# Fitting a minibinder to a hydrophobic site on an SRPBCC protein

How do you grip a surface made mostly of greasy side chains? Our target, a bacterial SRPBCC family protein, presents a helix, an adjoining loop and nearby strands rich in valine, isoleucine, leucine and methionine, with a few polar residues along the helix. Nonpolar groups offer little of the directional guidance that hydrogen bonds give, so a partner has to recognize them largely by shape.

Here is the target: MHRREAFVAKVQKTITIAAPVEKVFAFMLEPSNLPEVWPSMVEVKDVQRQPNGGYNFSWVYKMAGMRIDGASETTEHVLNKRVVTRSTKGIQSRFVWTYQPEGAGTRVTVEVEYTVPVPVLGKIAEAVIVKQNEHEAEILLANLKARMEG

And here is our starting minibinder, a helical protein of 81 residues: ENYHFLPKYQAAVDEMERIAEAHFTPEERPILKRVFDRLVYAFQRGQFTADMVDALNDREMRLLHKAIFLQAFVAEAEARQ

In silico complex, binder last:
Amino acid sequence: MHRREAFVAKVQKTITIAAPVEKVFAFMLEPSNLPEVWPSMVEVKDVQRQPNGGYNFSWVYKMAGMRIDGASETTEHVLNKRVVTRSTKGIQSRFVWTYQPEGAGTRVTVEVEYTVPVPVLGKIAEAVIVKQNEHEAEILLANLKARMEG
Amino acid sequence: ENYHFLPKYQAAVDEMERIAEAHFTPEERPILKRVFDRLVYAFQRGQFTADMVDALNDREMRLLHKAIFLQAFVAEAEARQ
Repeated sequence: MHRREAFVAKVQKTITIAAPVEKVFAFMLEPSNLPEVWPSMVEVKDVQRQPNGGYNFSWVYKMAGMRIDGASETTEHVLNKRVVTRSTKGIQSRFVWTYQPEGAGTRVTVEVEYTVPVPVLGKIAEAVIVKQNEHEAEILLANLKARMEG
Repeated sequence: ENYHFLPKYQAAVDEMERIAEAHFTPEERPILKRVFDRLVYAFQRGQFTADMVDALNDREMRLLHKAIFLQAFVAEAEARQ
């Protein structure tokens, strides 16, 4: 087995949504809602509620024309404030969602970390992956805003 | 045009050529090769910056992103048994 180098590609994006925090939080917490706002999240299935108030779920992610099967679990759940998920299968990832009331609306921040197994030139790969993930996060948050405000 | 690569960087360029042959069209391959080789050469010279990626046009970026993804995830999946 060859030596592998890996890096963590980290992206953080924030948006303000004109909707109550309870509504925004509840929508994003339920994994079955994710495909509605997250274009690359093609499918969610096998949704099972956890004692911590979060979920285990399987997903299908589509990137660059390729279908990737995976699964995730909620590792931290603070009602109307914070949800952390990590992948248990597929792309190694961790998502931190934070929610802050802002007047009658909500400030939502997503922080995503991907662990990427790349060759010796990982800095080039990192720059490309970070830029694409920033674009994906912007689209996801914009779709969430539209869904919550409509 | 004719970049000279030290062995570790030449290995990266060779791997990307293998990916280009397997997964890209004849029209796409020279674009990907030019972009990737230029970035690798800049990296070898200690001159690579993230701004160089920001300067890519949409086509170049899509090709490079697909190639990087294939290298990172498809090659990894194929290495497992």

All the structures and binding effects we discuss are computed rather than measured, and they may be mistaken. We compare each candidate with the best design so far, which we call the reference.

## 1. V53I

The predicted consequence of V53I is preserved binding. Val53, in the binder's third helix, rests against target Ala127 and Val128. Isoleucine adds a carbon but meets the same partners, so the starting design remains our reference.

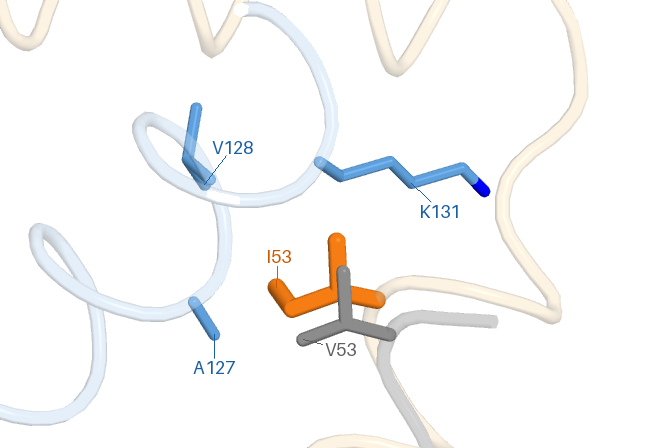
V53I is shown with the old side chain in gray, the new one in orange, and target Ala127, Val128 and Lys131 in blue. Dashes in these pictures mark polar contacts in a single prediction; the text goes by what most predictions agree on, which may be fewer bonds.

## 2. E76A

For the binder carrying E76A, the modelled association is on par with the reference. Glu76, in the binder's fourth helix, only grazes target Pro117, and alanine does likewise. The carboxylate appears to contribute little, and we leave this mutation behind.

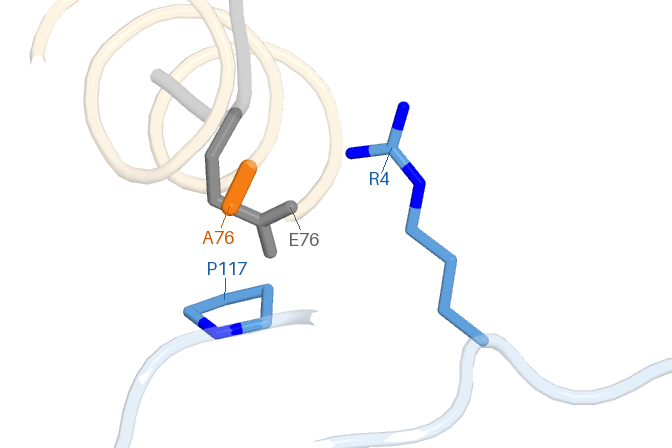
E76A is shown with target Arg4 and Pro117.

## 3. F43L

The F43L variant's predicted affinity for the target increases sharply. In the binder's second helix, Phe43 lies against target Leu121 and Lys123. Leucine keeps Lys123 but trades Leu121 for Ile124 on the target helix. A better nonpolar fit against that isoleucine may account for the gain. This candidate becomes the reference.

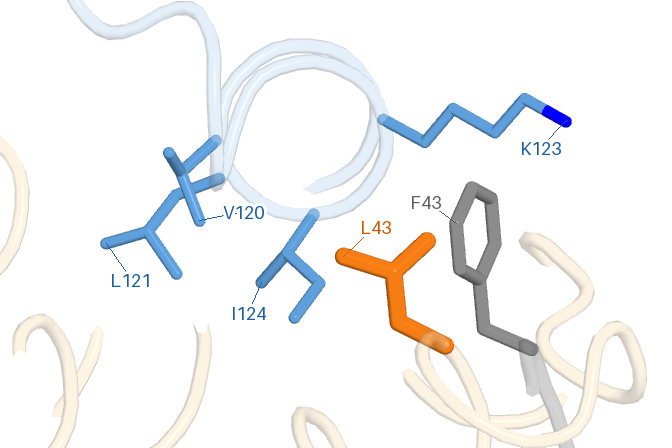
F43L appears beside target Val120, Leu121, Lys123 and Ile124.

## 4. M61F

M61F is expected to leave the binder holding the target more tightly. Met61, in the binder's fourth helix, touches target Val128, Lys131 and Gln132, and so does phenylalanine. Elsewhere, binder Gln71 picks up target Val118.

Why might the same partners give a better result? Plausibly, a broad, rigid ring covers the valine and the carbon stems of the polar residues better than flexible methionine does. We carry F43L+M61F forward.

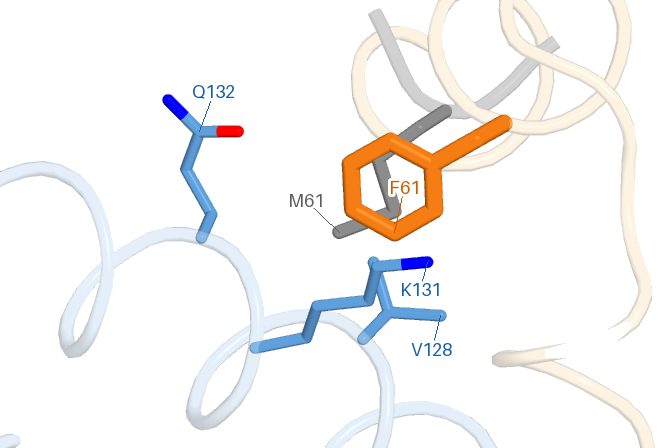
M61F is shown with target Val128, Lys131 and Gln132.

## 5. F61V

With F61V included, the binder is predicted to underperform the reference. Valine retains target Lys131 but loses Val128 and Gln132, suggesting that it is too short to replace the ring.

The surroundings shift too. Binder Val53 and His65 gain target Lys131 and Ile129, respectively, while binder Phe69 and Phe73 lose target Met66 and Ile91. We keep phenylalanine.

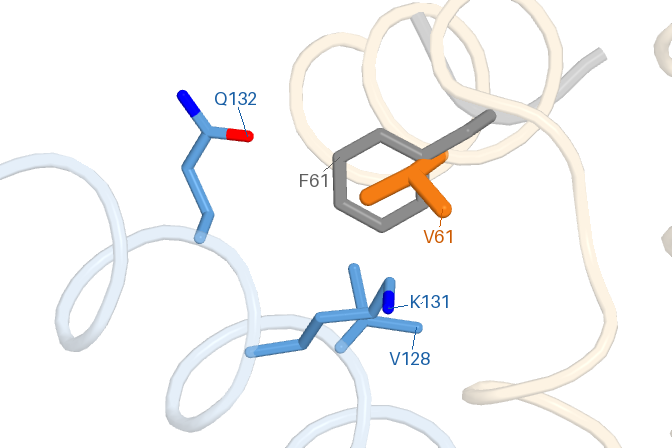
F61V appears beside target Val128, Lys131 and Gln132.

## 6. E76F

When we assess the E76F variant, its computed binding is about as strong as the reference's. In the current model, binder Glu76 just brushes target Ile68 and Asp69. Phenylalanine settles against target Gly90, while binder Gln71 loses target Val118. The new contact brings no net advantage, so glutamate stays.

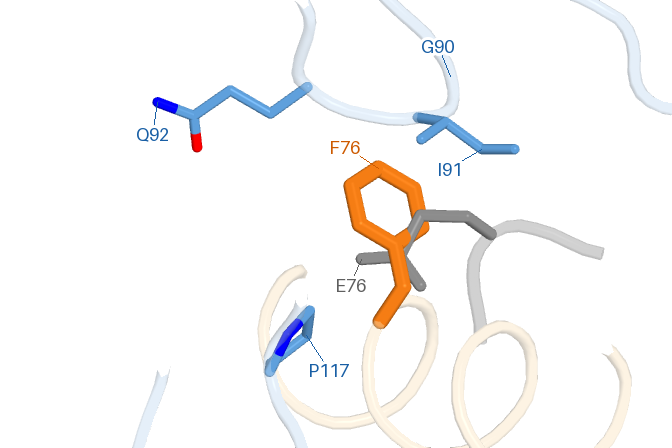
E76F is shown near target Gly90, Ile91, Gln92 and Pro117, with the old binder superimposed on the new pose.

## 7. L43W

The consequence of L43W, as modelled, is essentially unchanged binding. Binder Leu43 contacts target Lys123 and Ile124, and tryptophan keeps these while adding Leu121. Since so large a ring is tolerated, leucine's advantage over phenylalanine is unlikely to be size alone. Reaching target Ile124 is a more consistent explanation. Leucine stays.

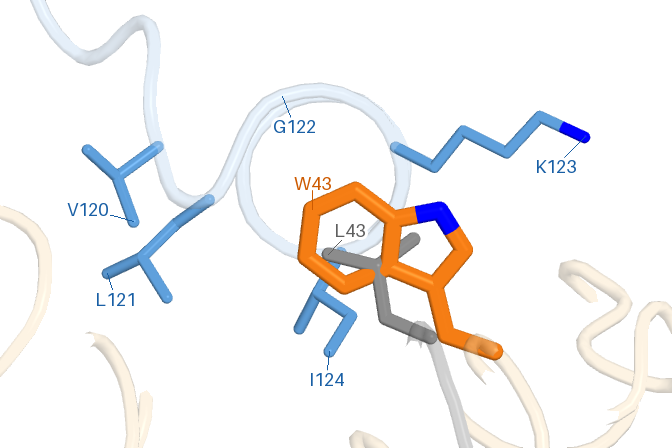
L43W is shown along the target stretch from Val120 to Ile124.

## 8. H65F

For the binder carrying H65F, predicted association is level with the reference. His65, in the binder's fourth helix, sits against target Met63, Val128 and Gln132. Phenylalanine has the same neighbors, although binder Gln71 loses target Val118. Either flat ring seems to serve, with or without nitrogen atoms, and we retain histidine.

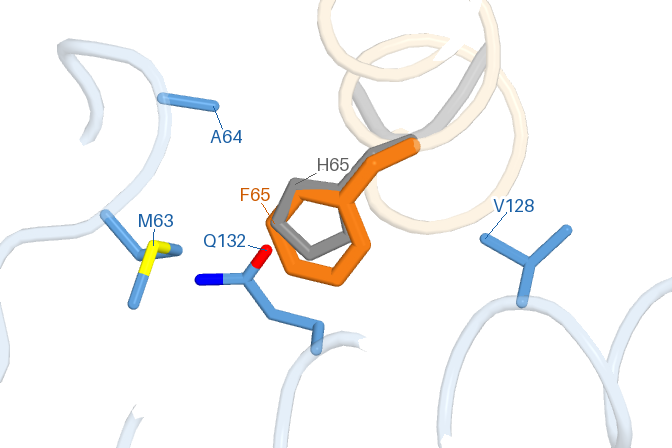
H65F appears among target Met63, Ala64, Val128 and Gln132.

## 9. F36W

The F36W variant's computed affinity is maintained. Phe36, in the binder's second helix, touches target Leu121, whereas tryptophan meets Ile124. Binder Tyr9, Val40 and Leu43 now contact target Leu121, and binder Gln71 parts from target Val118. This looks like packing redistributed without being improved, and the reference stands.

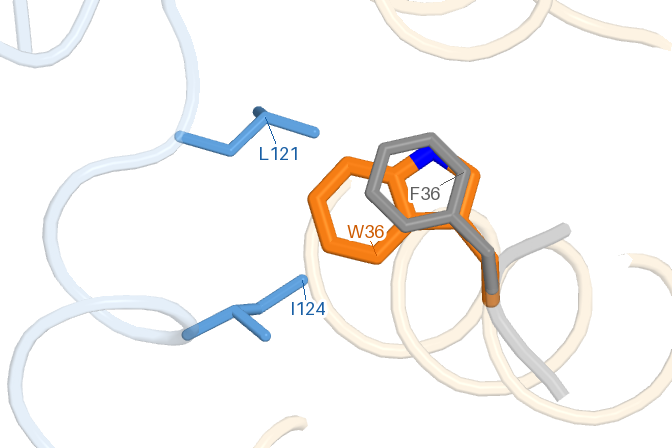
F36W is shown with target Leu121 and Ile124.

## 10. A12W

A12W is expected to leave the binder holding on about as tightly as before. Ala12, in the binder's first helix, touches target Leu121, and tryptophan extends to Val120 as well. There is apparently room beside this target loop, but little reward for filling it, so we keep alanine.

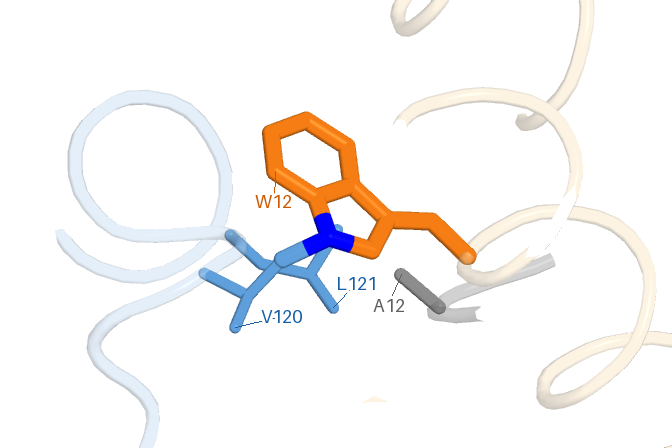
A12W appears beside target Val120 and Leu121.

## 11. F61L

As long as F61L is included, the binder is predicted to fall short of the reference. Like valine, leucine holds on to target Lys131 while giving up Val128 and Gln132. Hydrophobic character alone seems insufficient here, probably because this side chain cannot span the surface that the ring covers. The binder keeps Phe61.

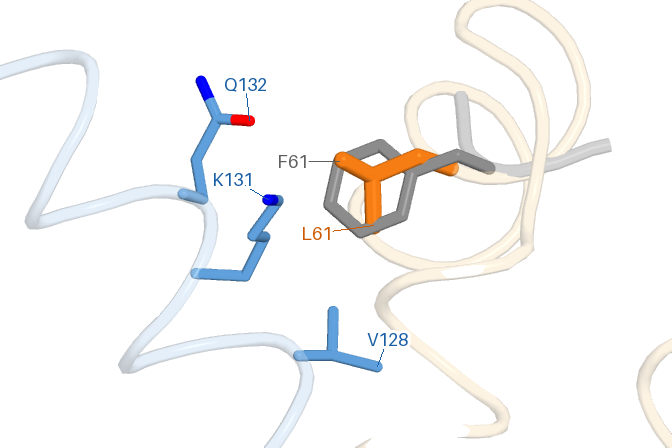
F61L is shown with target Val128, Lys131 and Gln132.

## 12. F48W

Assessed for binding, the F48W variant is computed to match the reference. From a binder loop, Phe48 leans on target Lys123, Ile124 and Ala127, as does tryptophan. Meanwhile, binder Tyr9 gains target Leu121 and binder Val53 loses target Ala127. The smaller ring appears to cover this patch adequately, and it stays.

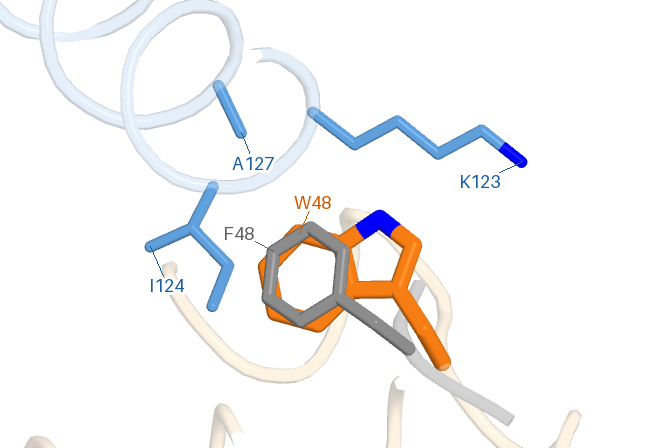
F48W appears beside target Lys123, Ile124 and Ala127.

## 13. F69V

The predicted consequence of F69V is strengthened binding. Phe69, in the binder's fourth helix, contacts target Met63, Met66, Ile68 and Ile91. Valine keeps the methionines, releases the isoleucines and picks up target Ala64, which binder His65 now touches too.

One reading is that a compact nonpolar side chain lets the helix sit more snugly around that alanine. Our reference becomes F43L+M61F+F69V.

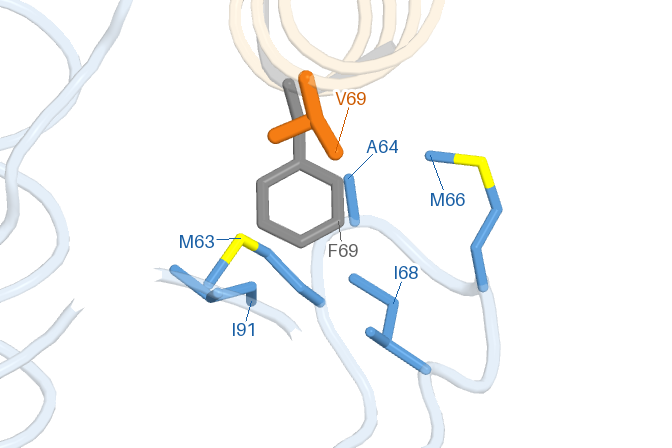
F69V is shown among target Met63, Ala64, Met66, Ile68 and Ile91.

## 14. E78R

For the binder carrying E78R, modelled association is comparable to the reference. At this position in the binder's fourth helix, neither glutamate nor arginine makes a lasting contact with the target. That probably explains why reversing the charge matters so little, and we do not carry it forward.

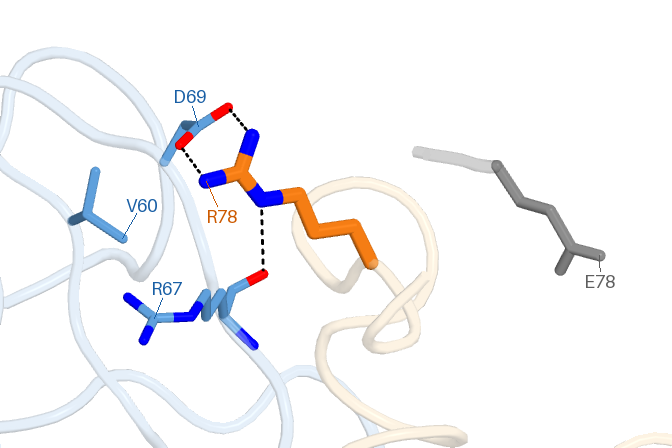
E78R is shown with target Val60, Arg67 and Asp69, with the old binder overlaid on the new pose.

## 15. L43Q

The L43Q variant's predicted affinity holds steady. Glutamine gives up leucine's contact with target Lys123, keeps Ile124 and forms a hydrogen bond to the backbone of target Val120. Binder Asp54 also gains a salt bridge to target Lys131.

Polar groups must shed water to pair up, which may offset the value of these interactions. Notice that glutamine, like leucine and tryptophan, reaches target Ile124. The reference keeps leucine.

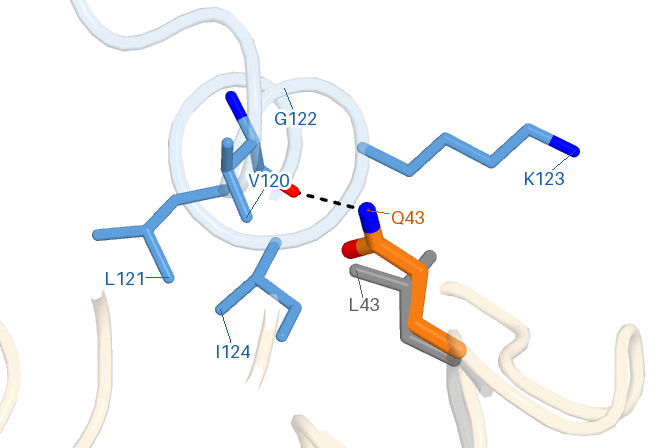
L43Q appears along the target stretch from Val120 to Ile124.

## 16. V69D

V69D is expected to leave the binder holding the target far less tightly. Where binder Val69 meets target Met63, Ala64 and Met66, aspartate retains only Met63. Binder His65 also loses target Ala64, although binder Ile68 gains target Val128.

Aspartate is close to valine in size, so the likely problem is charge: a carboxylate gets little compensation for leaving water to sit on a nonpolar patch. Valine stays.

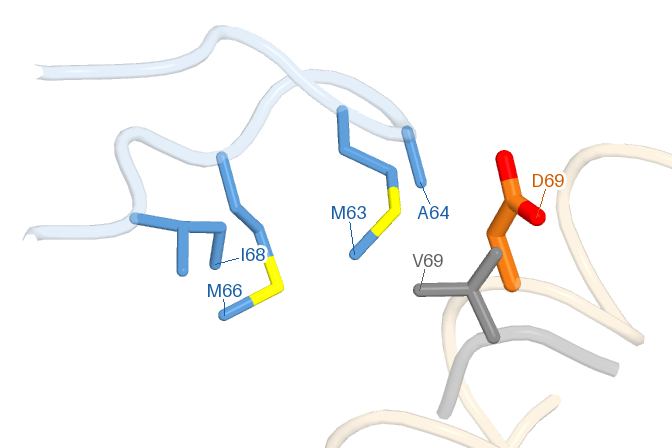
V69D is shown with target Met63, Ala64, Met66 and Ile68.

## 17. F61I

With F61I in place, the binder is predicted to trail the reference. Isoleucine keeps target Val128 and Lys131 but loses Gln132. Binder Asp54 gains a salt bridge to target Lys131, and binder Lys66 moves from target Ala64 to Met66.

Valine, leucine and isoleucine all miss target Gln132, yet methionine reaches it and still ranks below phenylalanine. We can infer that both reach and ring shape matter, and we keep phenylalanine.

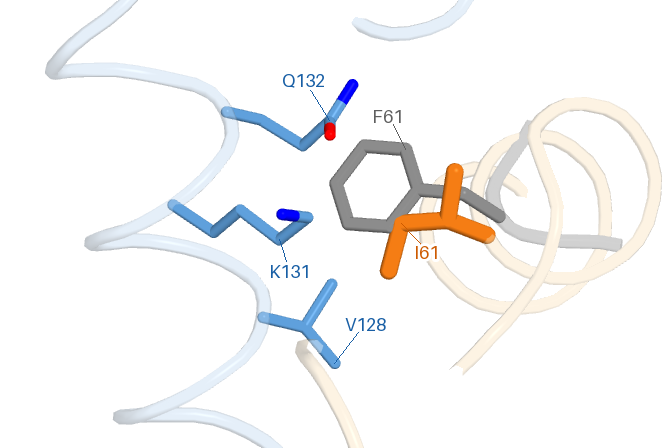
F61I appears beside target Val128, Lys131 and Gln132.

## 18. Q71W

When we assess the Q71W variant, it binds about as strongly as the reference in the prediction. Gln71, in the binder's fourth helix, touches target Val118. Tryptophan keeps that contact and adds target Leu121, but binder Ala12 loses that same leucine. The changes may simply cancel, and glutamine remains.

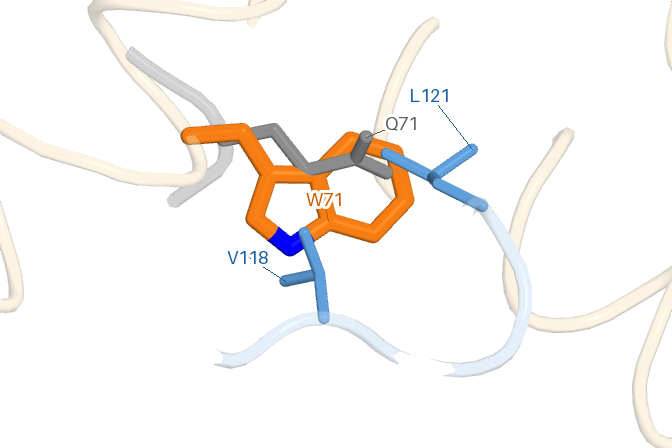
Q71W is shown with target Val118 and Leu121.

## 19. K8E

The computed consequence of K8E is preserved binding. Lys8, in the binder's first helix, only skims target Val120, as does glutamate. Farther away, binder Phe73 gains target Pro117. Charge seems unimportant at this peripheral position, and the reference is unchanged.

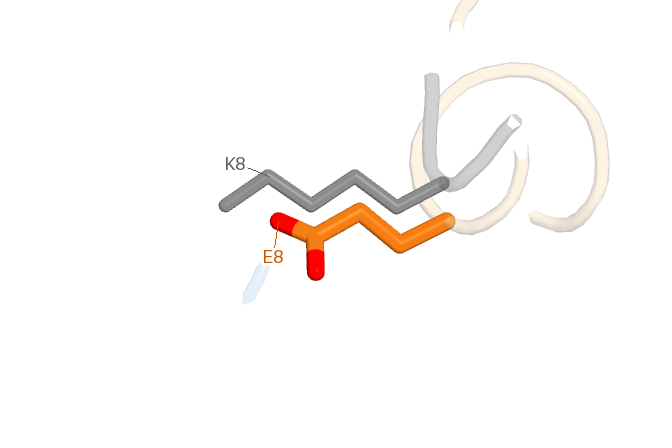
K8E is shown with no target residue near enough to be drawn.

## What this target wants from a binder

The best design in the series is F43L+M61F+F69V. Its predicted binding is far better than that of the start, and its interface is modelled with confidence.

Here is its sequence: ENYHFLPKYQAAVDEMERIAEAHFTPEERPILKRVFDRLVYALQRGQFTADMVDALNDREFRLLHKAIVLQAFVAEAEARQ

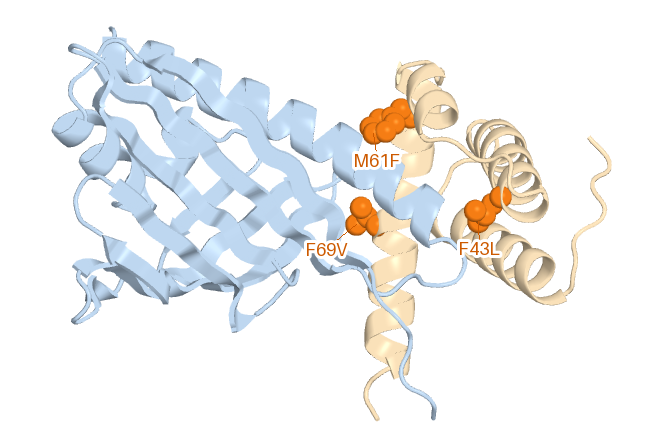
The whole final complex shows the target in pale blue and the binder in pale orange, with the side chains changed by F43L+M61F+F69V as orange spheres.

The predictions favor a broad, mostly nonpolar interface. Binder Ala12, Phe36 and Gln71 meet the target loop at Leu121 and Val118. Binder Leu39, Leu43, Phe48, Val53, Phe61, Leu64 and Ile68 line the target helix, and binder His65 bridges from that helix to target Ala64. Binder Lys66, Val69, Leu70 and Phe73 cover the patch formed by target Met63, Ala64, Met66, Ile68 and Ile91.

Within that frame, three binder positions distinguish the candidates. At 43, the predictions favor a side chain that reaches target Ile124, with leucine, tryptophan and glutamine performing alike. At 61, they favor phenylalanine's ring across target Val128, Lys131 and Gln132. At 69, they favor compact, nonpolar valine beside the target methionines.

They argue against phenylalanine at binder positions 43 and 69, against methionine or branched aliphatic residues at 61, and strongly against aspartate at 69. Elsewhere, the larger side chains and peripheral charge reversals we have seen bring no clear predicted gain. What the predictions favor is a side chain whose shape and polarity suit its own patch of the target.